# Mutating a nanobody against a bacterial target

The target is phosphatidylinositol-4-phosphate 5-kinase from Allomuricauda eckloniae.

Target sequence: MIQKQLKHKTAGEYLTFTNAKGSQMHYVGQVKNGKANGFGVAILSTGSRYVGDWKDNQRNGEGSFYWADGEYYTGHYVNDKRSGKGTYHWPNGEKFVGFWKDDERTGEGAFYGKKGDLVASGVWNHDELVVTNKP

Starting nanobody, numbered sequentially along the chain: EVQLVESGGGLVQPGGSLRLSCAASGFTFAMYGLAWFRQAPGKEREFVAESKTFGSTNYGASVVGRFTMSRDDSKNTVYLQMNSLRAEDTAVYYCAARDKLKRYWEDAYWGQGTLVTVSS

All structures and binding changes here are a model's predictions, not measurements.

1. K102V, in the nanobody's CDR3 loop, is predicted to strongly destabilize the complex. Lys102 rests against the target's Asp127 and forms a salt bridge with it, whereas the valine variant cannot be placed reliably. A short, uncharged side chain is probably a poor partner for this acidic spot. The starting design remains the incumbent.

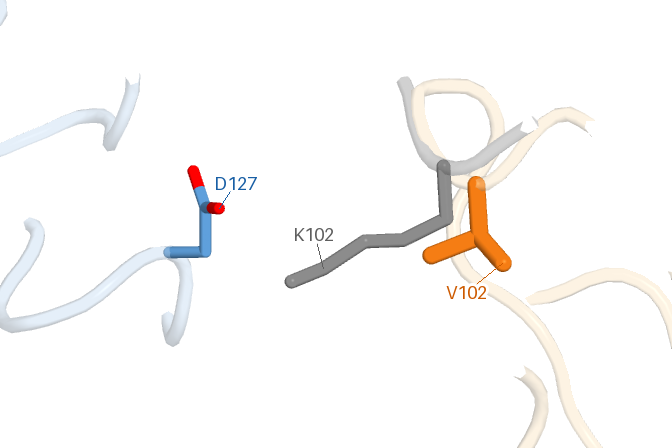
K102V near Asp127, with the old side chain in gray, the new one in orange and the target residue in blue. The close-ups each come from a single predicted structure, whose polar contacts are dashed; the text goes by what most predictions agree on, which may be fewer bonds.

2. K102D is computed to be highly unfavorable. Again no dependable binding pose emerges, so lysine stays. Aspartate would face the target's Asp127 with another negative charge, plausibly turning attraction into repulsion.

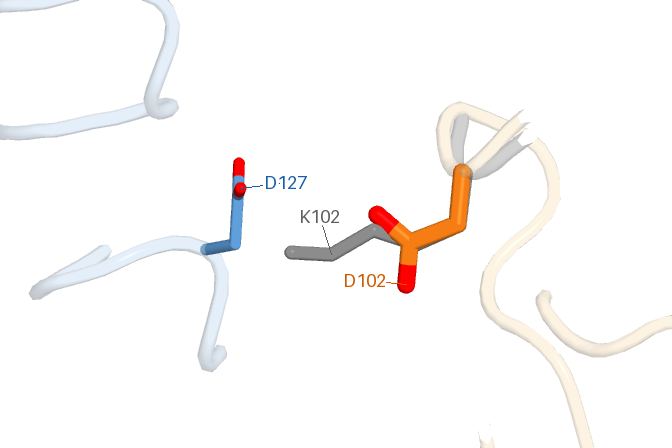
K102D beside the target's Asp127.

3. Together, F54Y and R103Y are predicted to destabilize the complex. In CDR2, Tyr54 keeps phenylalanine's contact with target Pro91 but trades the one with Asp69 for a hydrogen bond to Glu71. Arg103 lies against target Trp67, forms salt bridges with Asp69 and Glu71, and hydrogen-bonds to Tyr88, while Tyr103 finds no lasting partner. The binder's Lys102 also loses its salt bridge. Removing arginine looks costly, though this round cannot separate the mutations.

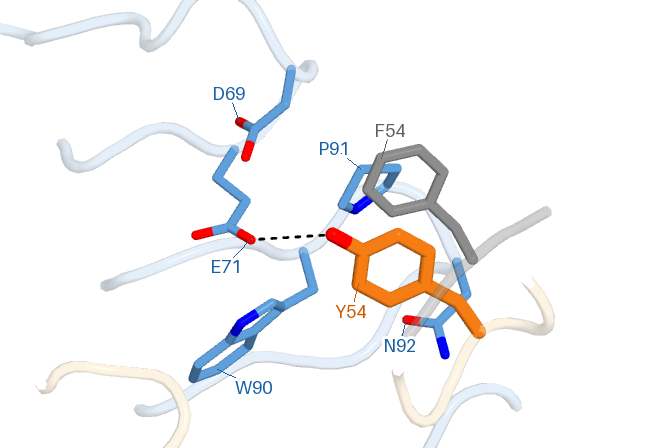
F54Y among target residues Asp69, Glu71, Trp90, Pro91 and Asn92.

4. F54L with K100L is computed to be very unfavorable. Lys100 normally lies along the target's Trp90 and pairs its charge with Glu94. Leucine cannot form that salt bridge, and the aromatic ring at binder position 54 goes too. With no trustworthy pose, either change could be responsible, and both are dropped.

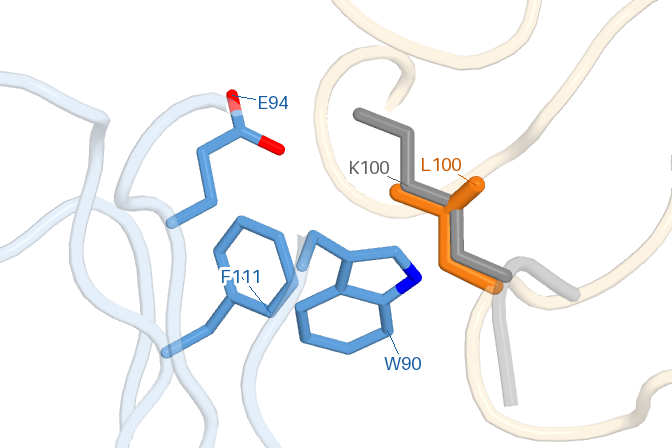
K100L with target residues Trp90, Glu94 and Phe111.

5. F54P is predicted to stabilize the complex and becomes the incumbent. Where phenylalanine leans on target Asp69 and Pro91, proline only grazes Asn92, Glu94 and Lys114. Elsewhere, the binder's Lys52 gains a salt bridge to target Glu71, its Lys100 reaches Phe111, and its Thr53 swaps a backbone hydrogen bond with Asn92 for packing against it. The benefit may come from how the neighbors settle around the more rigid proline.

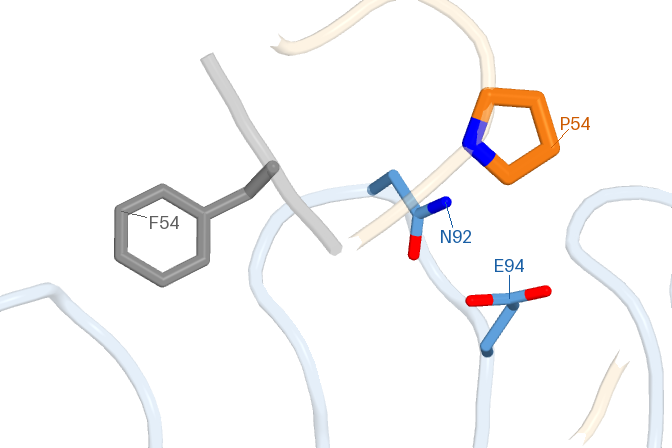
F54P near target Asn92 and Glu94, with the old binder superimposed on the new pose.

6. A30N, in CDR1, is computed to be unfavorable. Alanine just brushes target Glu94, Phe111 and Val119. Asparagine presses against Val119, and the binder's Lys100 adds a backbone hydrogen bond to target Trp90. Putting a polar amide against a hydrophobic side chain may cost more than these contacts return, and alanine stays.

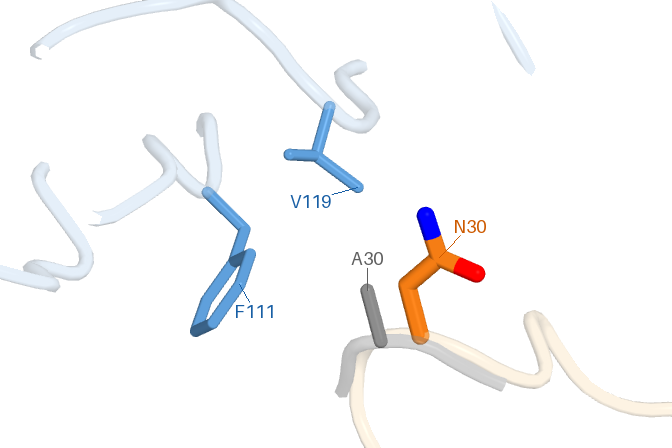
A30N next to target Phe111 and Val119.

7. Pairing T28Y with K52Y is predicted to destabilize the complex. Thr28 skims target Val119, Ala120 and Leu129, while Tyr28 sits against Leu129 and hydrogen-bonds to Thr132. Tyr52, however, gives up the salt bridge to Glu71 with nothing stable in return, and the binder's Thr53 and Lys102 lose their packing. These losses may outweigh the gains, and neither mutation is kept.

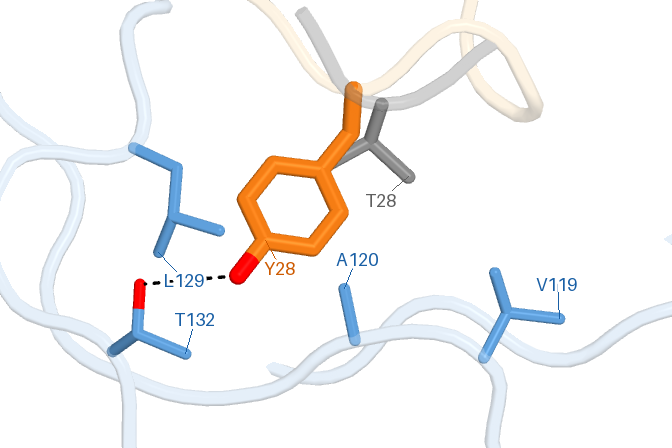
T28Y with target Val119, Ala120, Leu129 and Thr132.

8. L101I plus R103N is computed to be strongly unfavorable. Leu101 nestles among the target's Tyr88, Trp90, Trp100 and Arg105, and the double mutant has no reliable pose to compare. Asparagine lacks the reach and charge that Arg103 uses for its salt bridges, making it the likelier culprit. The incumbent stands.

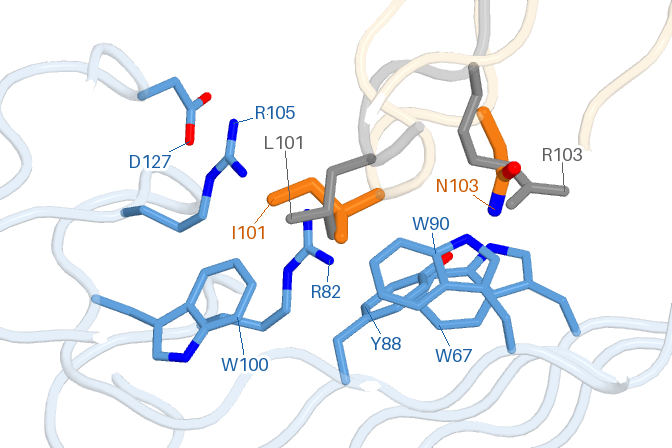
L101I and R103N amid target residues including Trp67, Tyr88, Trp90 and Trp100.

9. L101T is predicted to destabilize the complex. Threonine still meets target Tyr88, Trp90 and Arg105 but falls short of Trp100, and the binder's Lys100 exchanges its Phe111 contact for a backbone hydrogen bond to Trp90. A smaller, more polar residue probably fills this aromatic pocket less well.

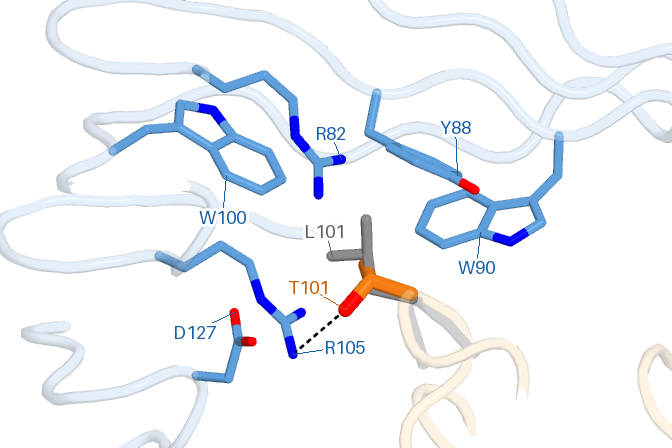
L101T with target residues including Tyr88, Trp90, Trp100 and Arg105.

10. L101G is computed to be highly unfavorable. Without a side chain, the position retains only faint contact with target Trp90 and Arg105. New hydrogen bonds, including one from binder Tyr109 to target Glu128, apparently cannot make up for an empty pocket. The F54P design remains the incumbent.

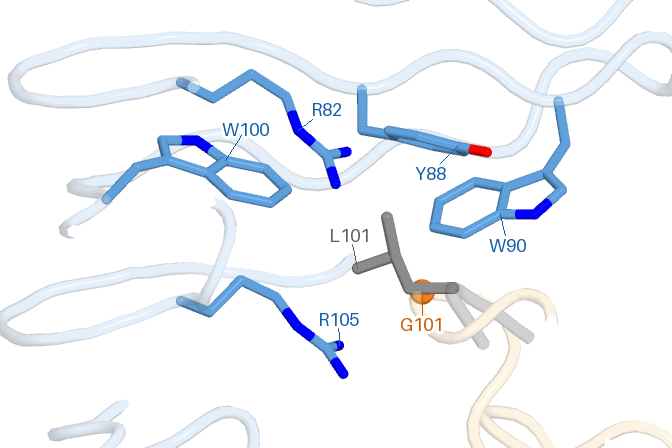
L101G with target Arg82, Tyr88, Trp90, Trp100 and Arg105.

11. T53N combined with L101I is predicted to stabilize the complex, and both join the incumbent. Ile101 keeps leucine's partners, including target Trp100, while Asn53 trades threonine's packing against Asn92 for light contact with Asn92 and Glu94. The binder's Lys100 gains the backbone hydrogen bond to Trp90 and leaves Phe111, but this also happens in round 9, so the contacts do not explain the improvement. Isoleucine is at least tolerated here, which strengthens the suspicion of R103N in round 8.

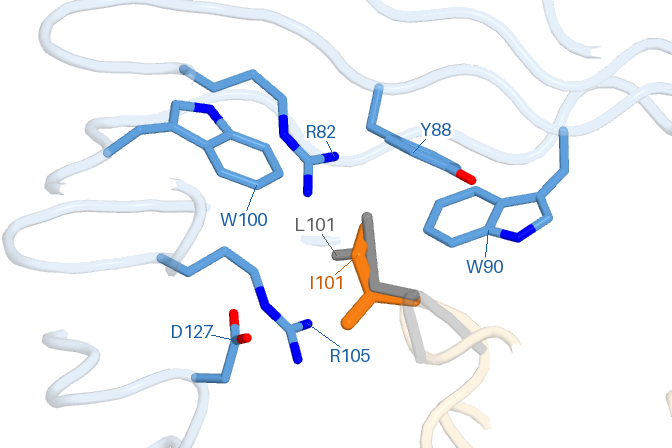
L101I among target residues including Tyr88, Trp90, Trp100 and Arg105.

12. M31Y is predicted to greatly destabilize the complex. Met31, in CDR1, lies against target Phe111 and Trp124. Tyrosine keeps these and adds Ala120 and Leu129, while the binder's Ile101 picks up Phe96. Nothing in those contacts accounts for the loss, though a rigid ring may fit less comfortably than flexible methionine.

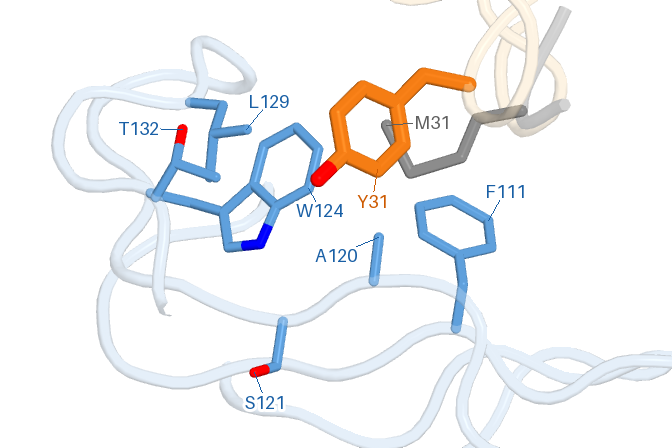
M31Y with target residues including Phe111, Ala120, Trp124 and Leu129.

13. I101Q with R103A is computed to be very unfavorable. Gln101 hydrogen-bonds to target Arg82 and Asp127 but keeps only Tyr88 of its former packing partners, and Ala103 makes no persistent contact. The binder's Asp99 also ends up near the like-charged Asp127. Both the pocket packing and arginine's salt bridges suffer, so the blame cannot be divided, and the incumbent holds.

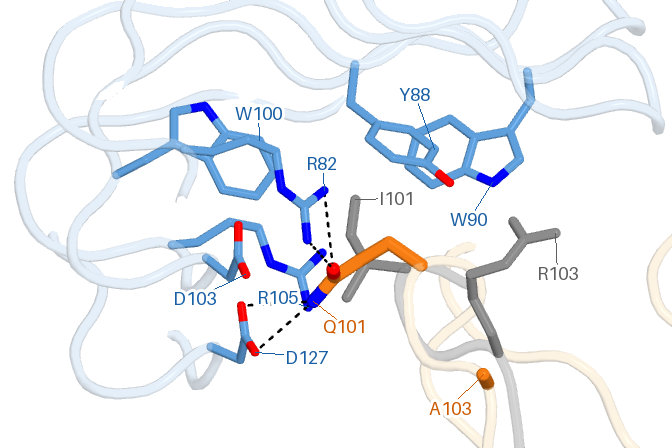
I101Q and R103A with target residues including Arg82, Tyr88, Trp90 and Asp127.

14. M31F is predicted to strongly destabilize the complex. Phenylalanine meets the same target residues as tyrosine, and the binder's Asn53 gains a hydrogen bond to target Glu94. Since both aromatics fare badly, the ring's bulk or shape seems a likelier problem than tyrosine's hydroxyl. Methionine stays.

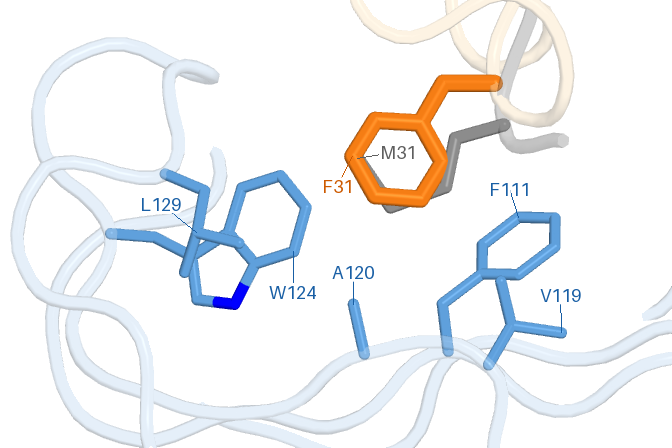
M31F with target Phe111, Val119, Ala120, Trp124 and Leu129.

15. T28I together with G33A is computed to be favorable, and both are kept. Ile28, like threonine, only skims target Val119, Ala120 and Leu129, and position 33 has no sustained target contact before or after. The binder's Ile101 gains contact with target Phe96, while its Lys102 stays against Asp127 but loses the salt bridge. A better hydrophobic match or a stiffer CDR1 might help, but the contacts give no clear reason and neither mutation is tested alone.

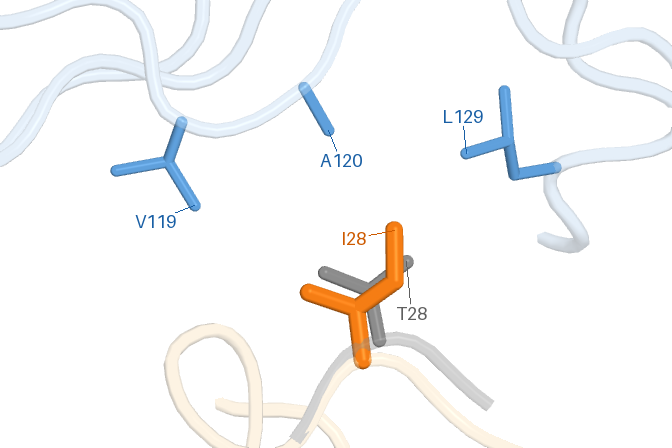
T28I beside target Val119, Ala120 and Leu129.

The best design carries T28I, G33A, T53N, F54P and L101I. Its binding is computed to be far more favorable than that of the starting nanobody, and its interface is modelled with confidence.

Final sequence: EVQLVESGGGLVQPGGSLRLSCAASGFIFAMYALAWFRQAPGKEREFVAESKNPGSTNYGASVVGRFTMSRDDSKNTVYLQMNSLRAEDTAVYYCAARDKIKRYWEDAYWGQGTLVTVSS

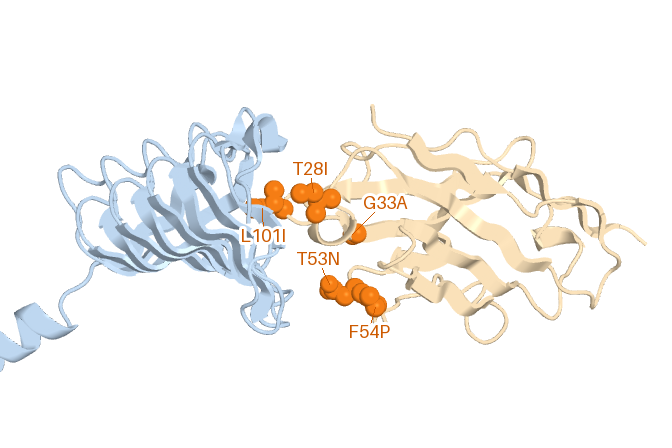
The final complex, with the target in pale blue, the binder in pale orange and the mutated side chains as orange spheres.

Against this target, the predictions favor a CDR3 with a hydrophobic center and charged flanks. Binder position 101 wants leucine or isoleucine to fill the pocket formed by target Tyr88, Trp90, Trp100 and Arg105. Around it, the binder's Arg103 pairs with target Asp69 and Glu71, and its Lys100 with Glu94, each also laying its long side chain against a tryptophan. Binder Asp99, never mutated here, pairs with target Arg105. Lysine is preferred to valine or aspartate at binder position 102, even though its salt bridge appears dispensable.

Outside CDR3, the predictions favor a flexible methionine at 31 against target Phe111 and Trp124, and proline at 54, with Lys52 reaching target Glu71. They argue against aromatic rings at 31, asparagine at 30, small or polar residues at 101, and removing the binder's positive charges at the interface. Extra contacts alone are a poor guide, since every predicted gain here involves a new residue that makes only light contact with the target.